Scientist: The binder covers a mostly helical surface of a HEPN domain-containing protein, where aromatic side chains lie among charged ones. The binder itself is an 89-residue miniprotein.

Target: MRPLRNFEEFIKEGIVKKQRADPSRAASLIEEAEKRKAFLKKIHDKIGVNNENANYFVEAAYDVFMELIRAKLFMSGFNISGLSAHEAEISYLRKLDFSESEVRFANDLRYFRNGIKYYGKGLDAEFANKALDFLDVTYPKLKKILKINPKKIE

Starting binder: MTEEEYDEKMRKLMVKIFKKGVESQPKDEQEVFLPFIDVLFGKYSDEEILNYMVEEAKKNYSEKQLKFFIEQAAIMLEISEEEVEERLK

Modelled complex:
Amino acid sequence: MRPLRNFEEFIKEGIVKKQRADPSRAASLIEEAEKRKAFLKKIHDKIGVNNENANYFVEAAYDVFMELIRAKLFMSGFNISGLSAHEAEISYLRKLDFSESEVRFANDLRYFRNGIKYYGKGLDAEFANKALDFLDVTYPKLKKILKINPKKIE
Amino acid sequence: MTEEEYDEKMRKLMVKIFKKGVESQPKDEQEVFLPFIDVLFGKYSDEEILNYMVEEAKKNYSEKQLKFFIEQAAIMLEISEEEVEERLK
């Protein structure tokens, strides 16, 4: 597979455009991510992960993770659209001091998420648990970067 | 493990899972995507992948296969179905 490109390359290509920061849009994305994560936790606690539902958990974990990245992009005044938009969103993690192993795994999730129709039958509980563990580790980090106060979350 | 060793192991895993998933689909869908597995997980840009897939689609797809191709290419390359359709014109 090709290496993940740097965020600056997407700026040169016009995929990433600078715009006025949009904290209202970011706040909406954060609220949605919190709701999705809470629901994901309820489903996980109630039915667990198995080979038959692994694709749902992989998809849900990726989607929750990406909502916070997009929230940060709106806070930072970036608009991303067009071909390779989600690759560009993931490349922004390097600007947020994520490790290369974290960036690589996020990009792997993007590939699996994009092919969920074809990968869903091949995904297993072990991989889904890796995706959930990744979310559990990175979600608090993203909340800190977004300056979300954990004591105010009910 | 080196970054290159990790990437190659992950590429092989993706090819295996993708191929298994495609082979579990109806034959007309298999005909669309089985030939493209090496292109999809090769060292090509999304633009090069789209161009290759569009040129293959112009040759021999049925109407049902073409609708399936447009939907899946849009999903895989993270673009709109309209953008795929424009490339087919």

Colleague: Every structure and outcome here is computed, not measured, by comparing predicted interfaces. Each trial mutates the binder and is judged against the current lead, initially the starting design.

Scientist: The first trial is Q25M with I75N. Binder Q25, in a loop, rests on target Y118, and I75, in helix 4, on target N114. What happens?

Colleague: Computed binding goes down. N75 hydrogen-bonds to the backbone of N114, but M25 finds no steady partner. Losing the Y118 contact may be the cost, though the two mutations cannot be separated.

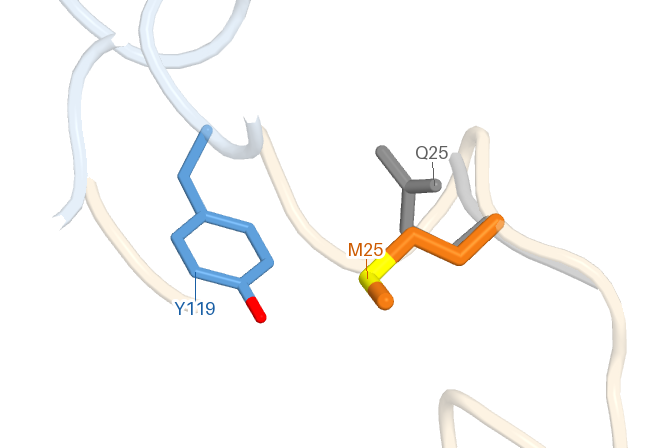
Q25M near target Y119, with the old binder laid onto the new pose; in close-ups the old side chain is gray, the new one orange and target residues blue. These views use one predicted model apiece and draw its polar contacts as dashes; the text counts only contacts that most of the models share.

Scientist: What about F33W and M76K? F33, in helix 2, lies against target Y118, and M76, in helix 4, against target N114.

Colleague: The predicted effect is strongly negative, and the binder cannot be placed reliably. A larger ring might crowd Y118, or lysine might bring an unwelcome charge, but there are no trustworthy contacts to check.

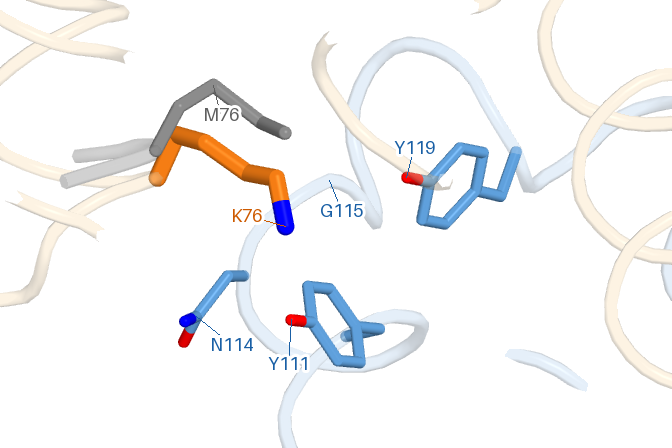
M76K with target Y111, N114, G115 and Y119.

Scientist: Next come M14Y, I17Y and S45D. In helix 1, M14 touches target M1, D108, Y111 and F112, while I17 touches F112 and G122. Loop residue S45 grazes target R2.

Colleague: This ranks lower, with an uncertain binding position. Two bulky tyrosines may not fit where smaller nonpolar side chains meet F112.

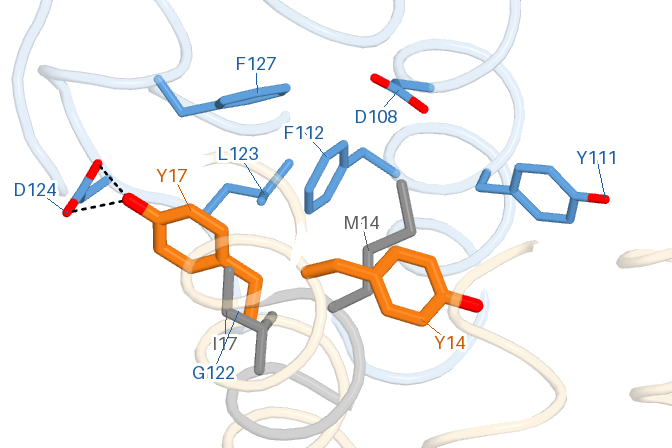
I17Y and M14Y with target residues including D108, Y111, F112 and G122.

Scientist: And E78K with I79K, in the loop after helix 4? E78 contacts target H86, forms a salt bridge with R110 and hydrogen-bonds to N114. I79 leans on target L83.

Colleague: Predicted affinity decreases sharply, and no dependable arrangement emerges. Lysine at 78 would probably repel the arginine that glutamate attracts, while lysine at 79 swaps a greasy side chain for a charged one.

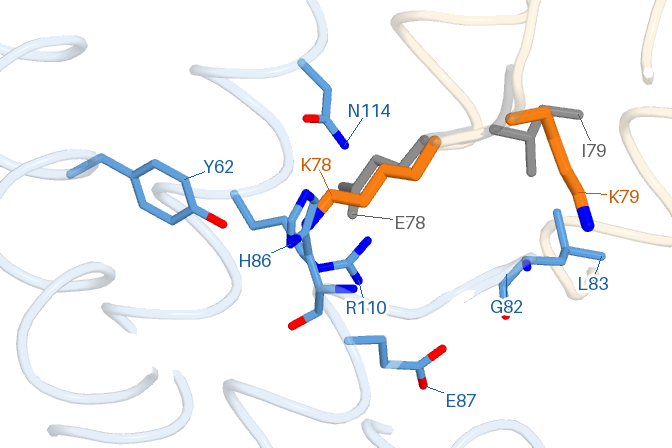
E78K and I79K near target L83, H86, R110 and N114, with the variant laid onto the earlier design's pose.

Scientist: Suppose that same E78 becomes uncharged, as E78Y, alongside M10N? M10, in helix 1, sits against target D108 and F112.

Colleague: That is predicted to impair binding, and the placement is again doubtful. Tyrosine cannot form the salt bridge, and asparagine offers F112 less nonpolar surface. Either could matter.

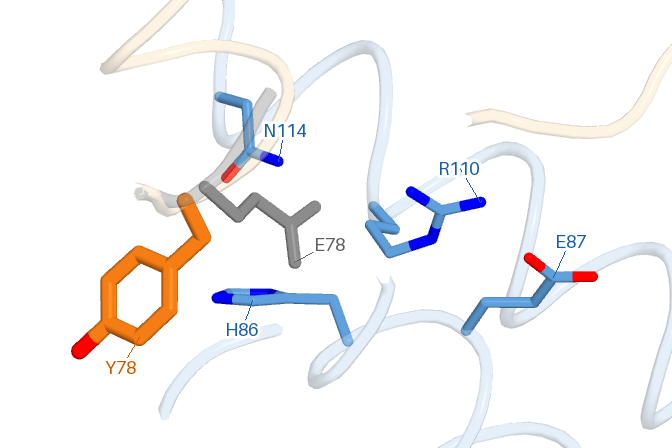
E78Y with target H86, E87, R110 and N114.

Scientist: Now R11Y and M76H. R11, in helix 1, touches target M1, and M76 touches target N114.

Colleague: Computed binding is essentially unchanged. Y11 only brushes M1, while H76 settles against target Y119. Position 76 seems able to accept a ring, but neither mutation is kept.

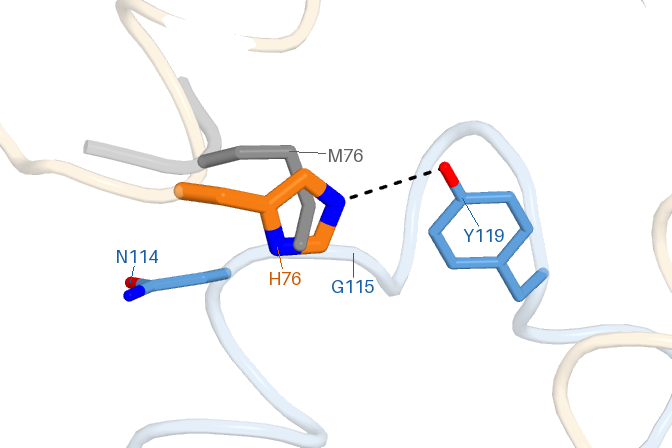
M76H with target N114, G115 and Y119.

Scientist: How do S24N and D38E fare? S24, in helix 1, just reaches target K121, and D38, in helix 2, has no steady partner.

Colleague: Predicted affinity increases, and this becomes the current lead. Neither new side chain holds a consistent target contact here, so the contacts do not explain the gain.

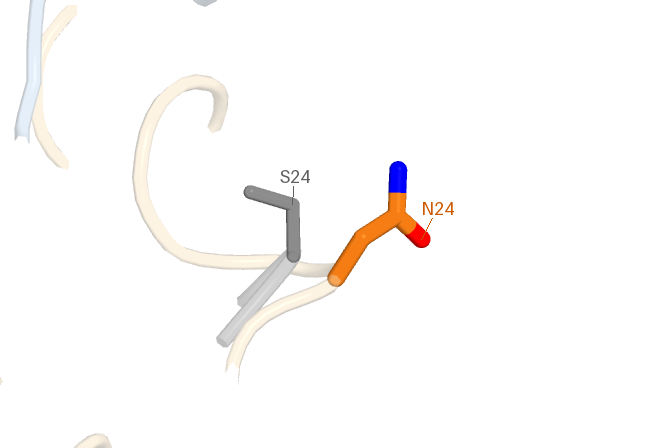
S24N, with the old binder laid onto the new pose and no target residue close enough to draw.

Scientist: On that background, take E29K and Q72A. E29, in helix 2, hydrogen-bonds to target Y118, and Q72, in helix 4, now only skims that residue.

Colleague: The variant ranks higher, so both mutations carry forward. K29 gives up the hydrogen bond, while A72 nestles against Y118. A small side chain may let the helix approach the ring more closely, though alanine cannot take sole credit.

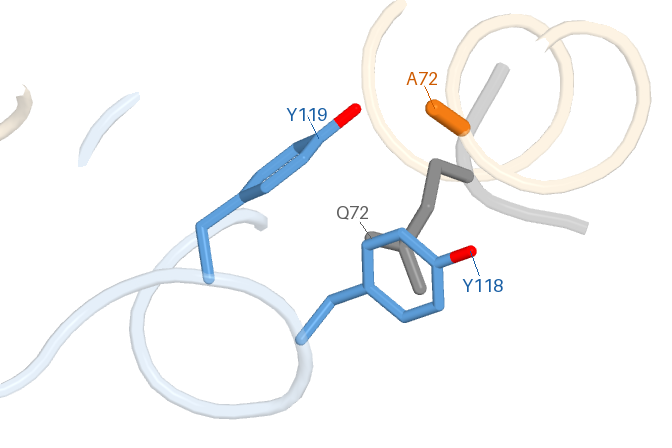
Q72A with target Y118 and Y119.

Scientist: What of I17Y with D46S? In the current lead, I17 contacts target F112, G122, L123 and F127. D46, in helix 3, sits near the like-charged target E87, forms a salt bridge with R110 and hydrogen-bonds to Y111.

Colleague: Computed binding goes down steeply, and the binder shifts. Y17 gains a hydrogen bond to target D124 but loses F127, and S46 hydrogen-bonds to target R2 instead. These bonds apparently do not make up for the lost packing and salt bridge.

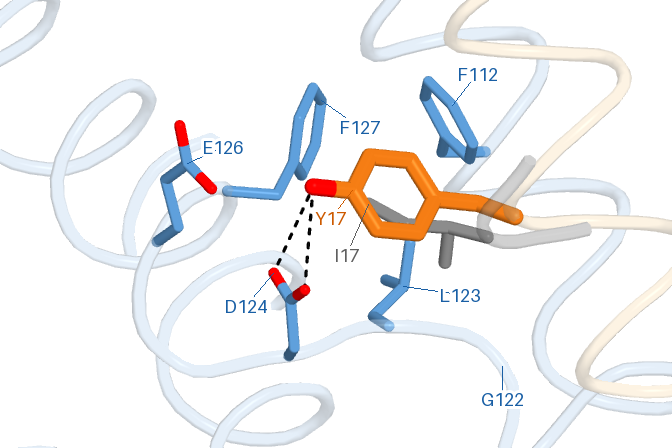
I17Y with target residues including F112, L123, D124 and F127.

Scientist: Then E78R and I79L? E78 still engages target H86, R110 and N114, and shares a backbone hydrogen bond with S84. I79 lightly touches target L83 and S84.

Colleague: This ranks far lower, without a credible docked position. Since isoleucine to leucine is conservative, I suspect the positive charge facing R110. Lysine, tyrosine and arginine at 78 all appear in losing variants, though always with another mutation.

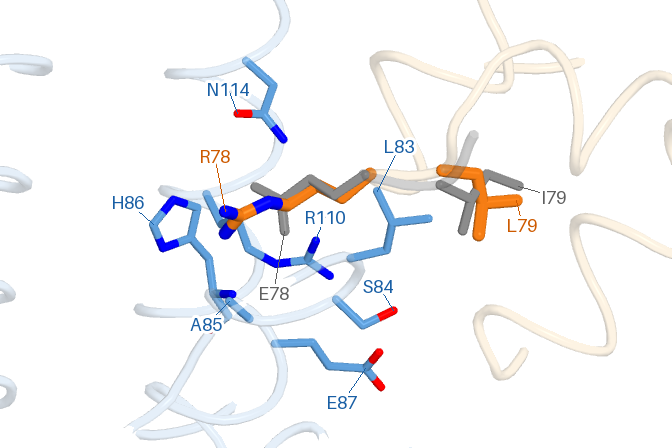
E78R and I79L near target L83, S84, H86, R110 and N114, with the variant laid onto the earlier design's pose.

Scientist: Consider E8K, A74S and I75N. E8, in helix 1, and A74, in helix 4, lack steady partners, while I75 now lies against target Y118.

Colleague: These are predicted to improve binding, and all three join the current lead. N75 stays against Y118 and adds a hydrogen bond, while K8 and S74 make no lasting contact. Elsewhere, binder Y6 gains contacts with target R104 and F105. I75N also appears in the first trial's lower-ranked variant, bonding to N114, so any benefit may depend on its surroundings.

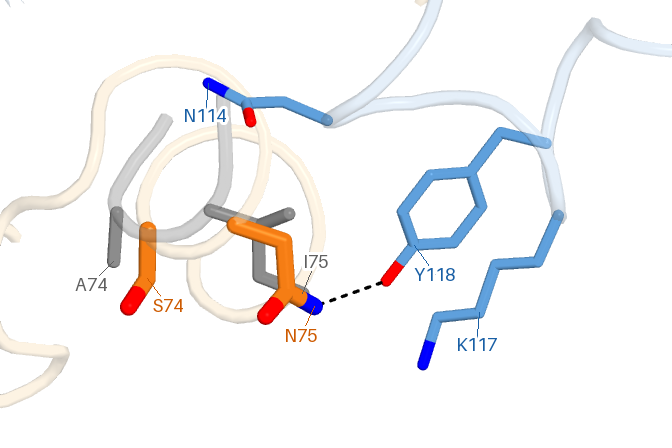
I75N and A74S with target N114, K117 and Y118.

Scientist: What do I17H and M76L do? I17 sits among target F112, G122, L123 and F127. M76 now touches target Y119 and makes a backbone hydrogen bond with N114.

Colleague: Predicted affinity decreases greatly. H17 keeps F112 and F127 and reaches D124, but loses G122 and L123. L76 retains the backbone bond but leaves Y119. Poorer nonpolar packing at both sites is a plausible cause.

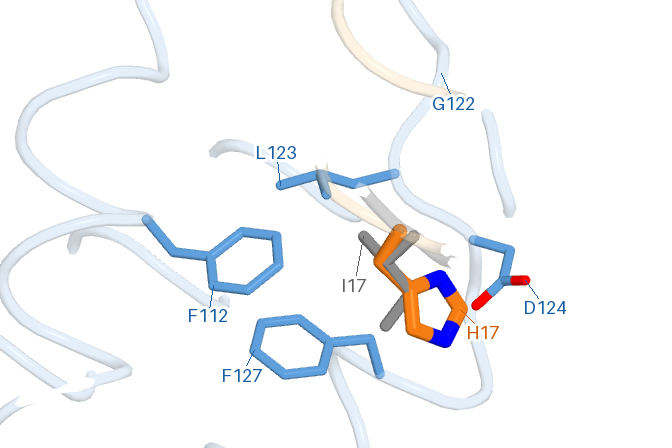
I17H with target F112, G122, L123, D124 and F127.

Scientist: And F41H with M76T? Loop residue F41 lies on target D108 and F112, with a backbone hydrogen bond to R104. M76 has its N114 and Y119 contacts.

Colleague: The predicted effect is negative. T76 keeps the backbone bond, touches target Y111 and hydrogen-bonds to Y119. H41 only grazes D108 and Y111, so the loss may come from a smaller, more polar ring leaving F112.

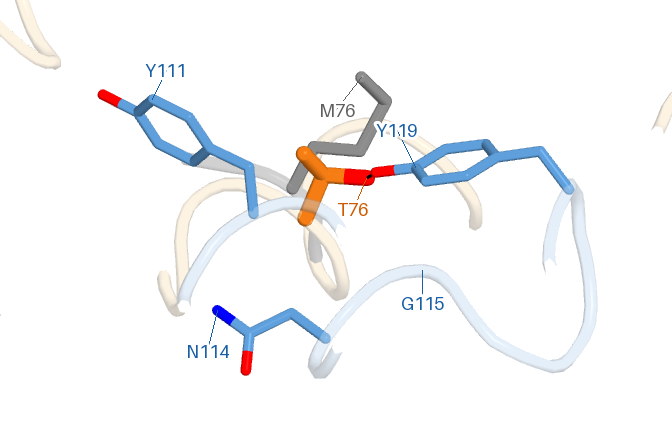
M76T with target Y111, N114, G115 and Y119.

Scientist: How about N24D and D46S? N24 now rests against target K121, and D46 engages target E87, R110 and Y111.

Colleague: Computed binding goes down a long way. D24 makes no steady contact with the lysine, despite its opposite charge, and S46 again turns to R2. Both D46S variants lose the R110 salt bridge, suggesting that the acid is worth having even beside E87.

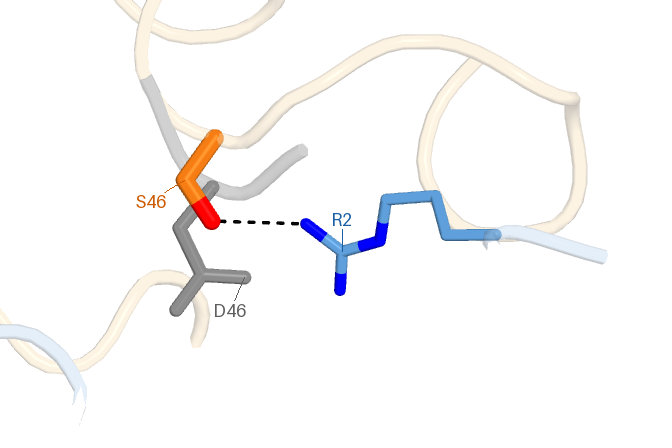
D46S with target R2, the old binder laid onto the new pose.

Scientist: Take I17N, N75A and M76T together. I17 has its patch around target F112, N75 hydrogen-bonds to target Y118, and M76 meets target N114 and Y119.

Colleague: The combination ranks much lower. N17 bonds to the backbone of target D124 but loses F112. A75 cannot keep the Y118 hydrogen bond, and T76 repeats its earlier contacts. The blame may be shared, but tyrosine, histidine and asparagine at 17 each lose part of isoleucine's patch wherever contacts can be read.

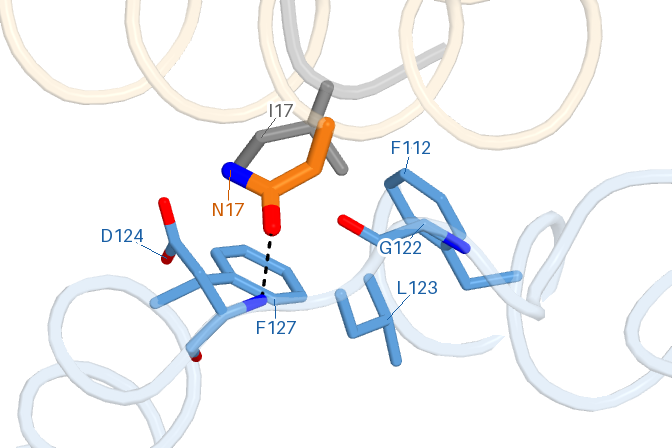
I17N with target F112, G122, L123, D124 and F127.

Scientist: What about V22W and A72M? V22, in helix 1, is in slight contact with target Y119, and A72 sits against target Y118.

Colleague: The predicted effect is heavily negative. W22 hydrogen-bonds to the backbone of Y118 and M72 still touches that residue, but binder Y6 loses contact with target S101 and R104. The added bulk may lever the far end of helix 1 out of position.

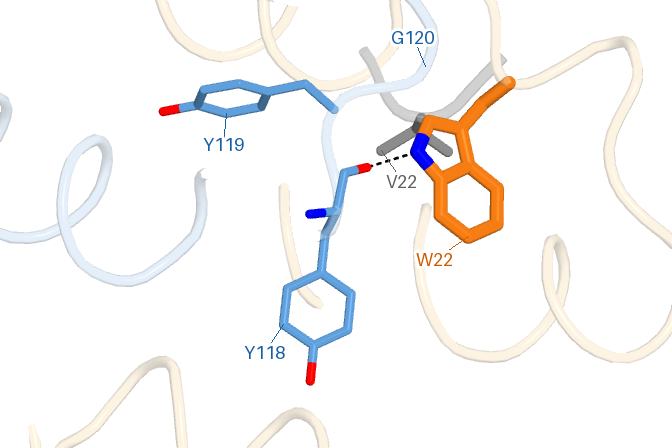
V22W with target Y118, Y119 and G120.

Scientist: Which design comes out best overall?

Colleague: The one carrying E8K, S24N, E29K, D38E, Q72A, A74S and I75N. It ranks far higher than the start, with a confidently predicted interface, though real binding remains unknown.

Final binder: MTEEEYDKKMRKLMVKIFKKGVENQPKDKQEVFLPFIEVLFGKYSDEEILNYMVEEAKKNYSEKQLKFFIEAASNMLEISEEEVEERLK

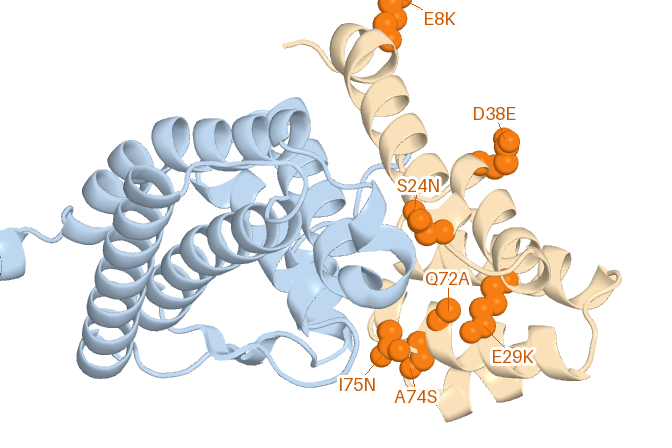
The whole final complex, with the target pale blue, the binder pale orange and side chains that differ from the start as orange spheres.

Scientist: So what does this target want from a binder?

Colleague: Every trial combines mutations, so single-position lessons are inferences. The predictions favor nonpolar side chains around target F112, supplied by binder M14, I17, F18 and F41, with I17 also reaching L123 and F127. They favor acids at binder 46 and 78, both paired with target R110.

Around target Y118 and Y119, they favor aromatic packing from binder F33 and F68, a small residue at 72, hydrogen bonds from Q25 and N75, and methionine, or perhaps histidine, at 76. Binder Y6 holds the other end, near target R104 and F105.

They argue against positive charge facing R110, polar replacements at 17 or 41, extra bulk at 22 and 72 together, and trading established packing or a salt bridge for a new hydrogen bond.